Q: A histidine stands out at this site on a eukaryotic 14 kDa zinc-binding protein, presented on a strand with another in a neighboring loop. The target sequence is: MSSEKEAALRRLDDSPTIFDKIIKKEIPSTVVYEDEKVLAFRDINPQAPTHILIIPKVKDGLTGLAKAEERHIEILGYLLYVAKVVAKQEGLEDGYRVVINDGPSGCQSVYHIHVHLLGGRQMNWPPG

The starting 93-residue minibinder is: SREVIKEVFQKLIEAGLSEEDMKEGLLLMIKAQMADGNREEKLEELAKFAAKFVDEGLAEEFLKAMEENRGDFQEVALPAMDELLEVMRRRRQ

This is the structural model for those sequences.
């Protein structure tokens, strides 16, 4: 079985990921926003001067954006809202980029949905 | 393979690493799991770290195994991190 097929099968899996350890505070992270639904923390592999990951604390089958169902509309909207709140806290008045990577071609590494907030420099176009 | 990944992590845990090396290993394991766009680079960094403590041939197999199956790497790495954290906790007591 190819590594891409194995990755697709694991995207269907609701198993724990590294993000579960971050949510539980079992490994260090730099948290910049937290409430009952959402955690936002600095990416340990920053690709911009501001690079923050925003995740739901409860995965609810959201291994990636492709797994979203209508019941997820509210949490998805809230993730984007938190991105806006955090962008203001980080002083990104001149703009920023919000990215959700999905699947192997989207370069998704952790199969727990996460929103990248990127800023603090000029973002290039096209992306990628 | 999954077995190669397990073997290397077990050898690292059993190697009696210094606290500084354990922190470095943990950081590299975290970076490798979270790298959306630079995964190969972070896997190479982890394998290079492992090569300091295991046979060079085994470290090369480790890198190949991690590159070939992200899911196996992630499933094996999580409990290995738990073990490493527990060792670090015990030494601080």
């Amino acid at each position: 079985m190819s590594s891409e097929k194995e990755a697709a099968l694991r995207r269907l899996d609701d198993s724990p990921t590294i993000f579960d350890k971050i949510i539980k505070k079992e490994i260090p992270s730099t948290v910049v926003y937290e409430d009952e639904k959402v955690l936002a923390f600095r990416d340990i592999n920053p690709q911009a001067p501001t690079h923050i990951l925003i995740i739901p604390k409860v995965k609810d089958g959201l291994t990636g954006l492709a797994k979203a169902e209508e019941r997820h509309i509210e949490i998805l909207g809230y993730l984007l809202y938190v991105a806006k709140v955090v962008a203001k806290q980080e002083g990104l008045e001149d703009g920023y980029r919000v990215v959700i990577n999905d699947g192997p071609s989207g370069c998704q590494s952790v199969y727990h949905i996460h929103v990248h907030l990127l800023g603090g420099r000029q973002m290039n176009w096209p992306p990628g | 393979s999954r077995e190669v990944i397990k073997e290397v992590f077990q050898k690292l845990i059993e190697a009696g690493l210094s606290e500084e090396d354990m922190k470095e290993g943990l950081l590299l394991m975290i970076k490798a799991q979270m790298a959306d766009g630079n995964r190969e680079e972070k896997l190479e960094e982890l394998a290079k770290f492992a090569a300091k403590f295991v046979d060079e041939g085994l470290a090369e197999e480790f890198l190949k195994a991690m590159e070939e199956n992200r899911g196996d790497f992630q499933e094996v790495a999580l409990p290995a991190m738990d073990e490493l954290l527990e060792v670090m906790r015990r030494r601080r007591q």

How do they meet?

A: The binder's loop residue D36 reaches those target histidines, H116 and H114, while binder helices 2 and 5 cover a nonpolar patch around target I18, I27 and I44. All structures and binding effects here are computed, and none has been checked by experiment.

Q: How does M34→L/D36→L rate: helpful, harmful or neutral?

A: Very harmful, by prediction. M34 on helix 2 rests against target I18, F19, I22 and I44, and D36 hydrogen-bonds to target N101, S109, H114 and H116. The variant has no reliable placement. Leucine's side chain cannot make those bonds, a plausible cause, though either swap may contribute.

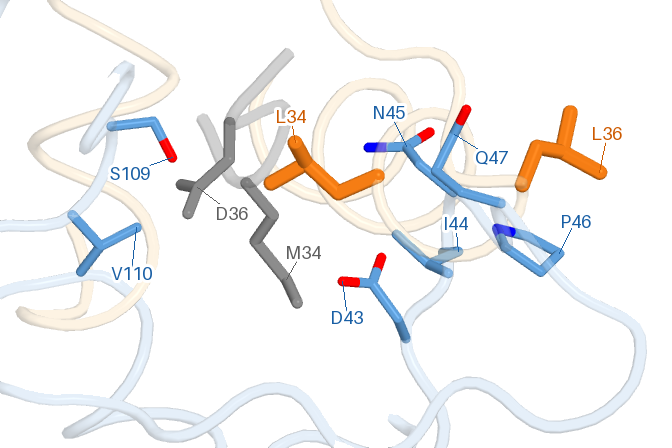
M34→L/D36→L overlaid on the earlier pose, with old side chains gray, new ones orange and target residues, including I44, N45 and S109, blue. Here and below, any dashes link polar atoms that lie close in one sampled model; the text follows the consensus of the predictions, so the two can differ.

Q: With M34→L/N69→R, would the binder hold on more firmly?

A: No, less firmly in the model. L34 keeps target I18, F19 and I44 but loses I22, while loop position 69 makes no lasting contact either way. Methionine's longer reach may suit this patch better.

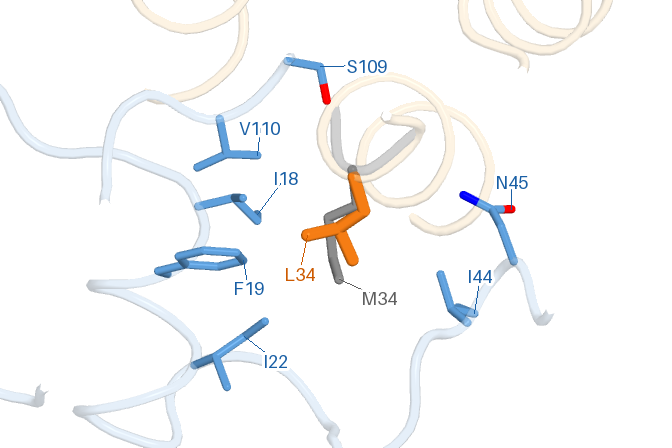
M34→L beside target I18, F19, I22 and I44.

Q: Should K31→I/M81→W count as a gain of binding?

A: No, a large loss is predicted, with no dependable pose. K31 on helix 2 ordinarily lies against target I44 and N45, and M81 on helix 5 against target I18 and I27. Tryptophan may be too bulky there.

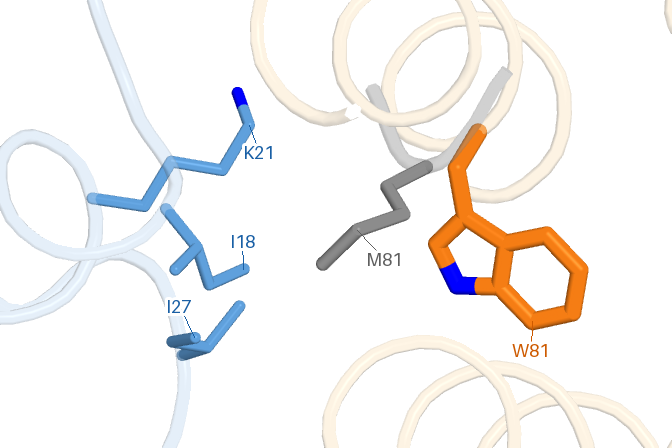
M81→W overlaid on the earlier pose near target I18, K21 and I27.

Q: What does D36→V/G71→S do to binding strength?

A: Predicted strength falls sharply, and the binder's position becomes uncertain. G71 on helix 5 has no stable target contact, so suspicion falls on valine, which cannot replace the aspartate's hydrogen bonds.

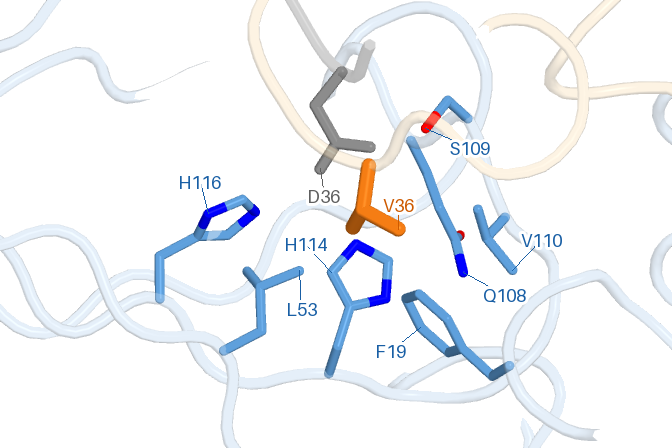
D36→V overlaid on the earlier pose near target S109, H114 and H116.

Q: Does L78→D/M81→Y disrupt association?

A: Yes, severely in the model. L78 on helix 5 nestles among target P16, T17, I18 and K21, whereas D78 only grazes K21. Y81 meets target K21 and I27 but leaves I18. Uncovering this largely nonpolar surface probably costs the binder.

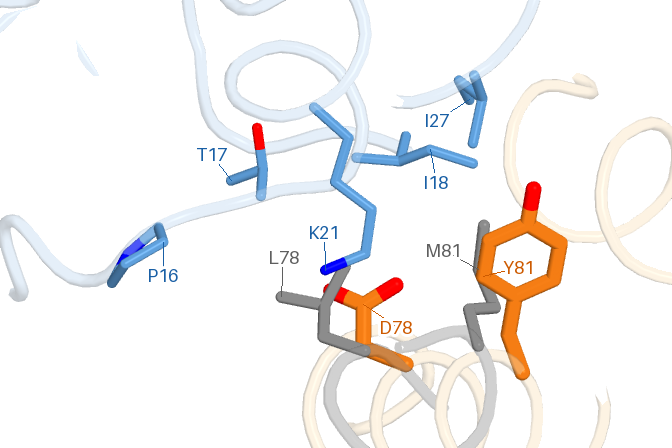
L78→D/M81→Y with target P16, I18, K21 and I27.

Q: How would you rate K31→T/D36→E?

A: Neutral by prediction, so the start remains the working design. T31 retains target N45 but loses the backbone hydrogen bond to it and the contact with target I44. E36 keeps the aspartate's hydrogen-bond partners, suggesting that a longer acid fits.

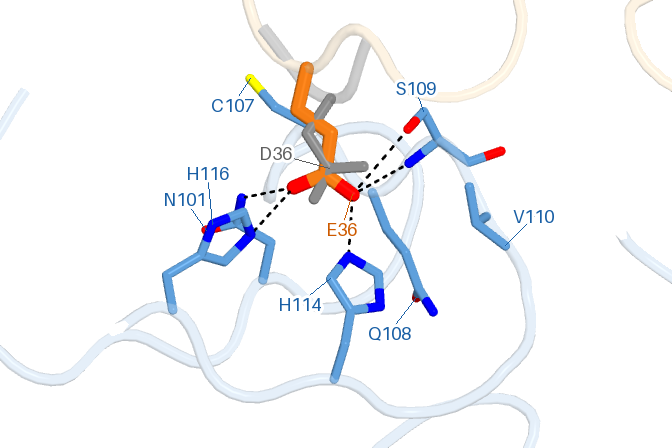
D36→E with target N101, S109, H114 and H116.

Q: Would Q74→T/M81→Y give a firmer hold?

A: No, a much weaker one is expected. On helix 5, T74 loses the glutamine's hydrogen bond to the backbone of target S109. Y81 touches target I27 but again misses I18. Either loss could matter.

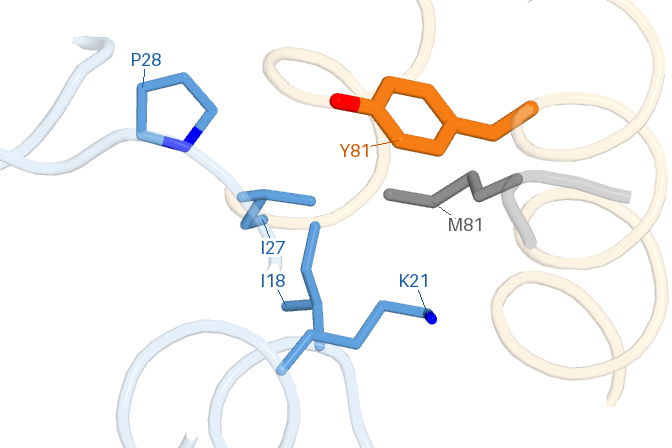
M81→Y beside target I18, K21 and I27.

Q: Is N38→R/Q74→N a gain-of-binding variant?

A: No, predicted binding drops steeply, and no convincing pose emerges. Loop residue N38 only brushes target N45 and Q47. The shorter amide at 74 might fall short of target S109, though the arginine could also be responsible.

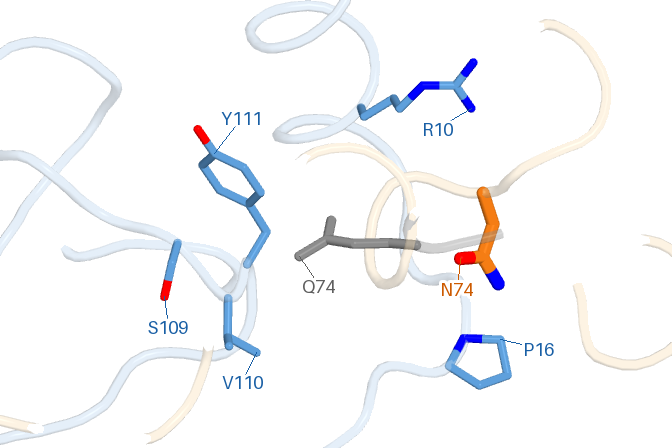
Q74→N overlaid on the earlier pose near target S109, V110 and Y111.

Q: How does A35→N/L78→Y affect binding strength?

A: Computed strength decreases greatly, leaving no trustworthy placement. Loop residue A35 lies at the edge of target N45 and S109, and L78 already fits against target P16, T17, I18 and K21. Larger side chains may crowd either spot.

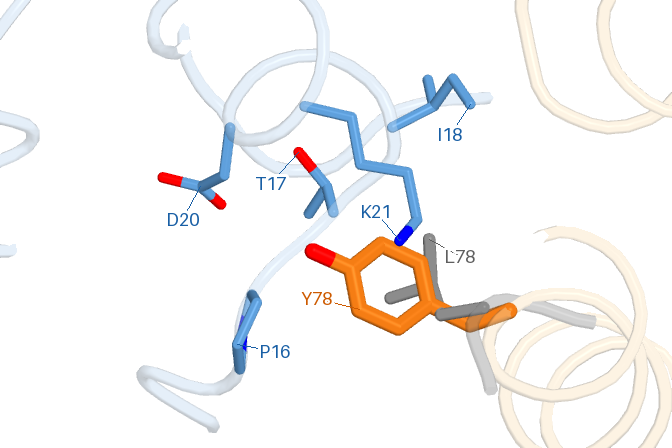
L78→Y with target P16, T17, I18 and K21.

Q: Does E68→A/L85→I interfere with association?

A: Yes, the model shows heavy disruption and no settled pose. E68 on helix 4 has no lasting contact, and L85 on helix 5 merely skims target E26 and I27. The contacts do not explain this.

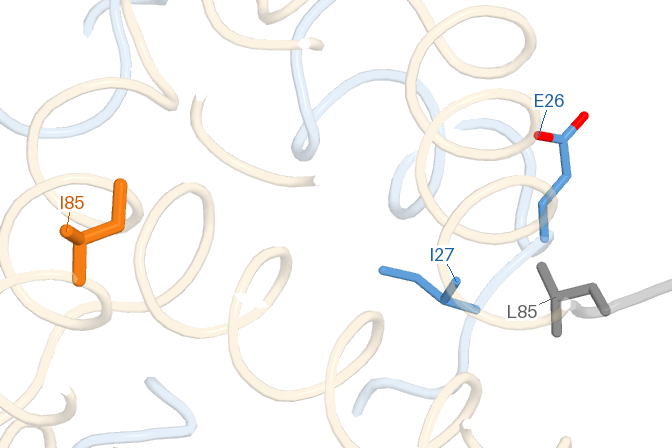
L85→I overlaid on the earlier pose near target E26 and I27.

Q: Does E68→K/D72→L help, hurt or neither?

A: Neither, by prediction. Position 68 and helix 5 position 72 lack steady target contacts before and after. Elsewhere, binder Q33 gains a backbone hydrogen bond to target S109 and binder Q74 meets target T17, without evident benefit.

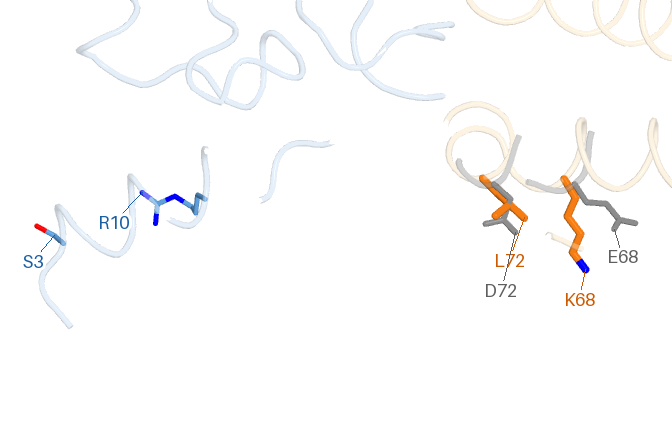
E68→K/D72→L with target S3 and R10.

Q: Would the binder grip more tightly with Q33→I/N69→W?

A: No, the modeled grip is about the same. Position 33 on helix 2 leans on target I18 with either side chain, and W69 finds no partner. Binder Q74 gains contact with target T17 and I18, perhaps offsetting lost packing on target I22 and P16.

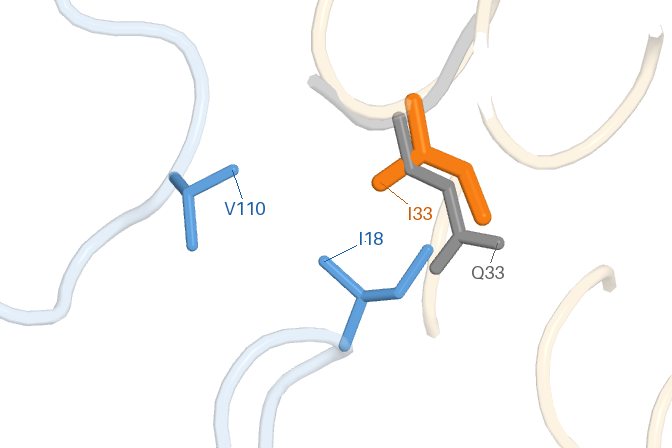
Q33→I beside target I18 and V110.

Q: Should D36→E/D72→V be considered a gain of binding?

A: Yes, it gains predicted binding and becomes the working design. E36 preserves the hydrogen bonds and now packs against target S109 and H114 in place of H116. Position 72 still has no steady contact. Glutamate may fit better, but it is neutral alongside K31→T, so neither swap earns sole credit.

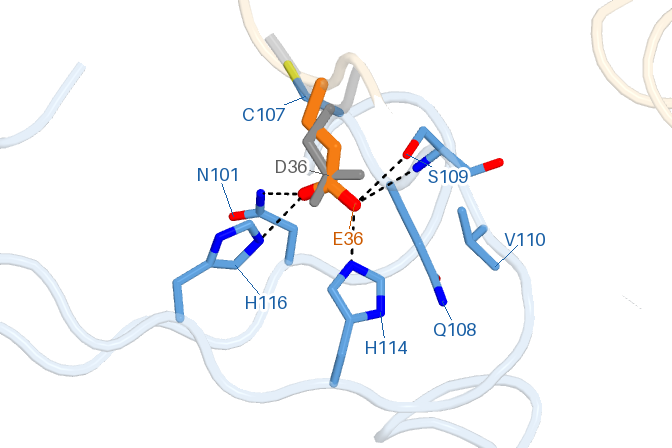
D36→E among target N101, S109, H114 and H116.

Q: What is the impact of Q33→D/K42→A?

A: Predicted binding strength decreases greatly. D33 still touches target I18 and has a backbone bond to S109, while A42 on helix 3 loses a faint contact with target N45. Binder I30 also leaves target I44, and binder L78 leaves target P16, suggesting wider loosening.

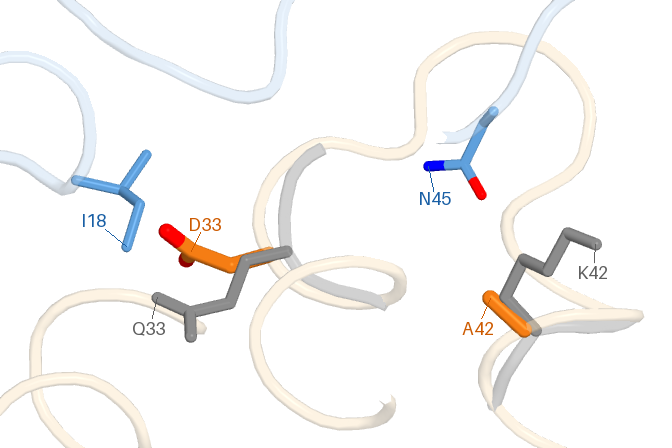
Q33→D/K42→A with target I18 and N45.

Q: Does R70→H/E75→D disrupt association?

A: No, modeled association improves, and both helix 5 swaps join the working design. D75 forms a salt bridge with target R10, where E75 has no steady partner. H70 loses the arginine's bond to the backbone of target Q108, and binder M34 and E36 each give up a bond to target S109. The new charge pair may outweigh those losses, although its effect is not isolated.

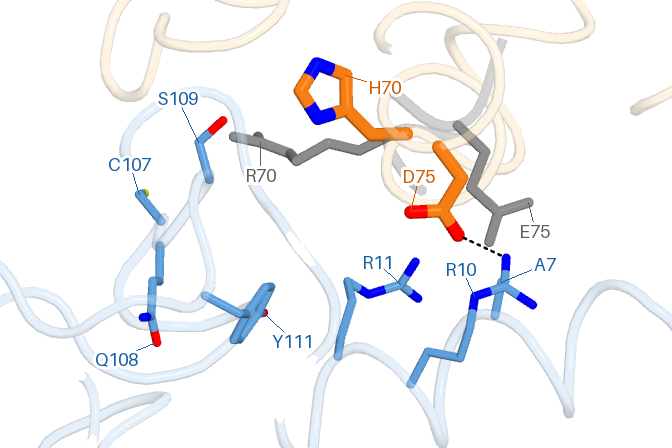
R70→H/E75→D with target R10, Q108, S109 and Y111.

Q: What is your rating of Q33→D/E67→R?

A: Neutral in the model. D33 keeps target I18, helix 4 position 67 stays unengaged, and binder M81 shifts from target I27 to K21. Aspartate is tolerated here, so the earlier loss may reflect K42→A or the different background.

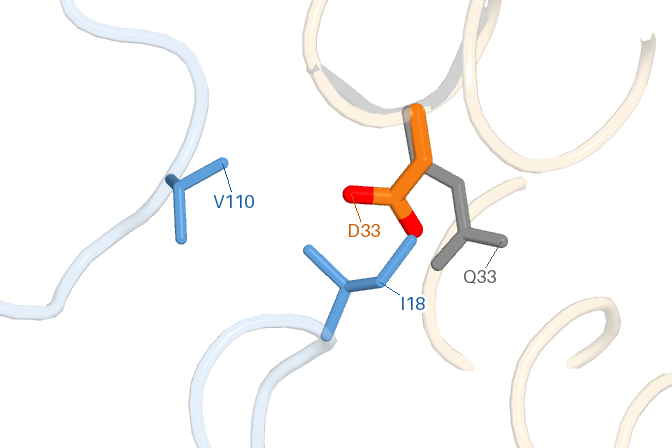
Q33→D beside target I18 and V110.

Q: Would K11→Q/R39→P make the hold firmer?

A: No, the predicted hold is much as before. Position 11 on helix 1 stays out of contact, and P39 on helix 3 drops a glancing touch on target Q108 and S109. Target C107 gains a backbone bond with binder G37 but loses packing from binder E36, possibly an even trade.

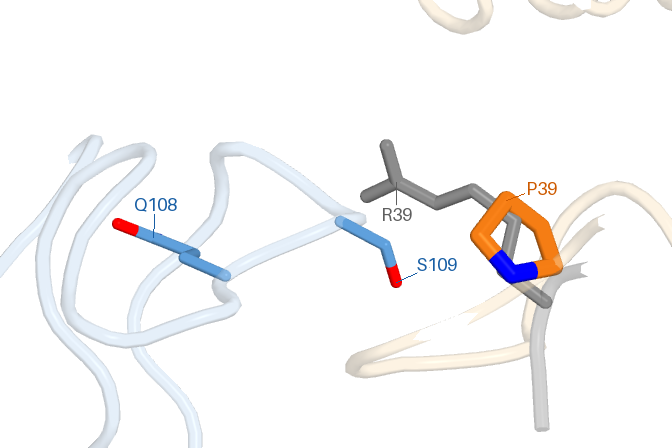
R39→P near target Q108 and S109.

Q: Does R2→L/A35→L gain binding?

A: No, a major loss is predicted, with no credible pose. R2 on helix 1 has no stable contact, but the backbone of A35 now bonds to target S109. As with asparagine, a larger residue at 35 may displace the loop.

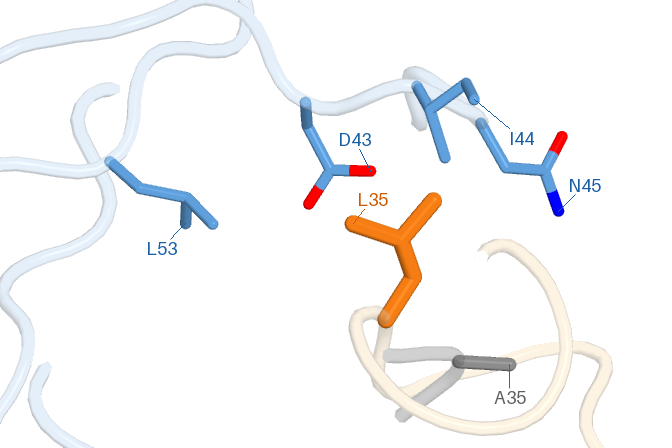
A35→L overlaid on the earlier pose near target D43, I44, N45 and L53.

Q: How does binding strength respond to K31→E/E36→A?

A: It decreases in the model. A36 touches only target C107, giving up the hydrogen bonds to target N101, S109, H114 and H116. E31 keeps target I44 and its backbone bond to N45 but no longer packs against N45. The missing bonds are a likely cause, though both swaps may contribute.

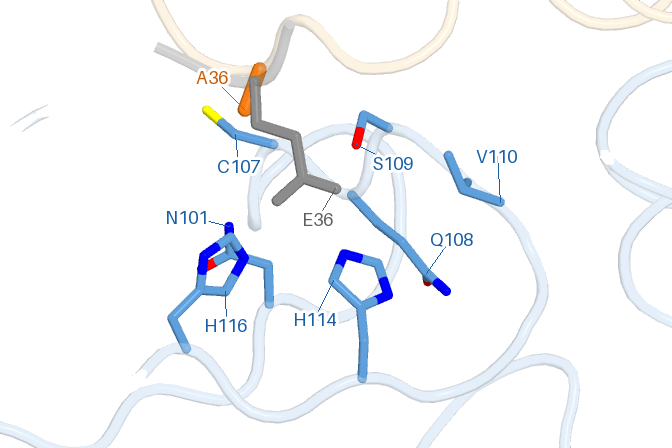
E36→A with target N101, C107, H114 and H116.

Q: Which design comes out best overall?

A: The one carrying D36→E/R70→H/D72→V/E75→D, which has a confidently modeled interface and better predicted binding than the start: SREVIKEVFQKLIEAGLSEEDMKEGLLLMIKAQMAEGNREEKLEELAKFAAKFVDEGLAEEFLKAMEENHGVFQDVALPAMDELLEVMRRRRQ

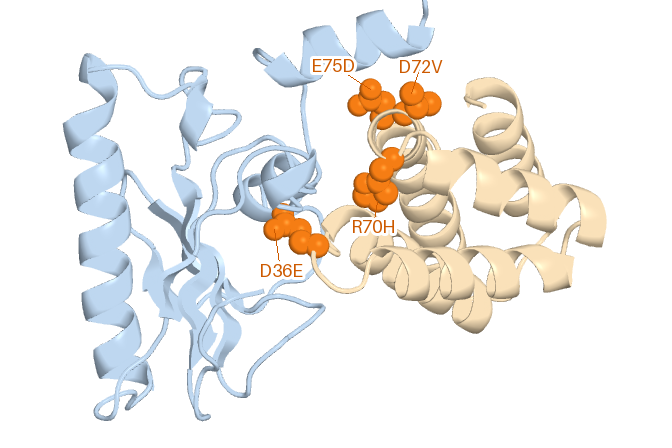
The final complex, with the target pale blue, the binder pale orange and side chains that differ from the start as orange spheres.

Q: What does this target want from a binder?

A: The predictions favor an acid at binder position 36, glutamate in the best design, to hydrogen-bond with target N101, H114 and H116. Beside it they favor a small residue at 35. Binder L27, I30, M34, L78 and M81 supply nonaromatic, greasy cover for the patch around target I18, F19, I27 and I44. Polar contacts complete the interface: binder K31 with target N45, binder Q74 with target S109, and the binder acids D75 and D82 with target R10 and K21, respectively.

Binder position 33 appears more tolerant. The predictions disfavor nonpolar residues at 36, bulk at 35, aromatics at 81, aspartate or tyrosine at 78, leucine at 34 and shorter side chains at 74. Because the swaps come in pairs, each of these preferences remains an inference.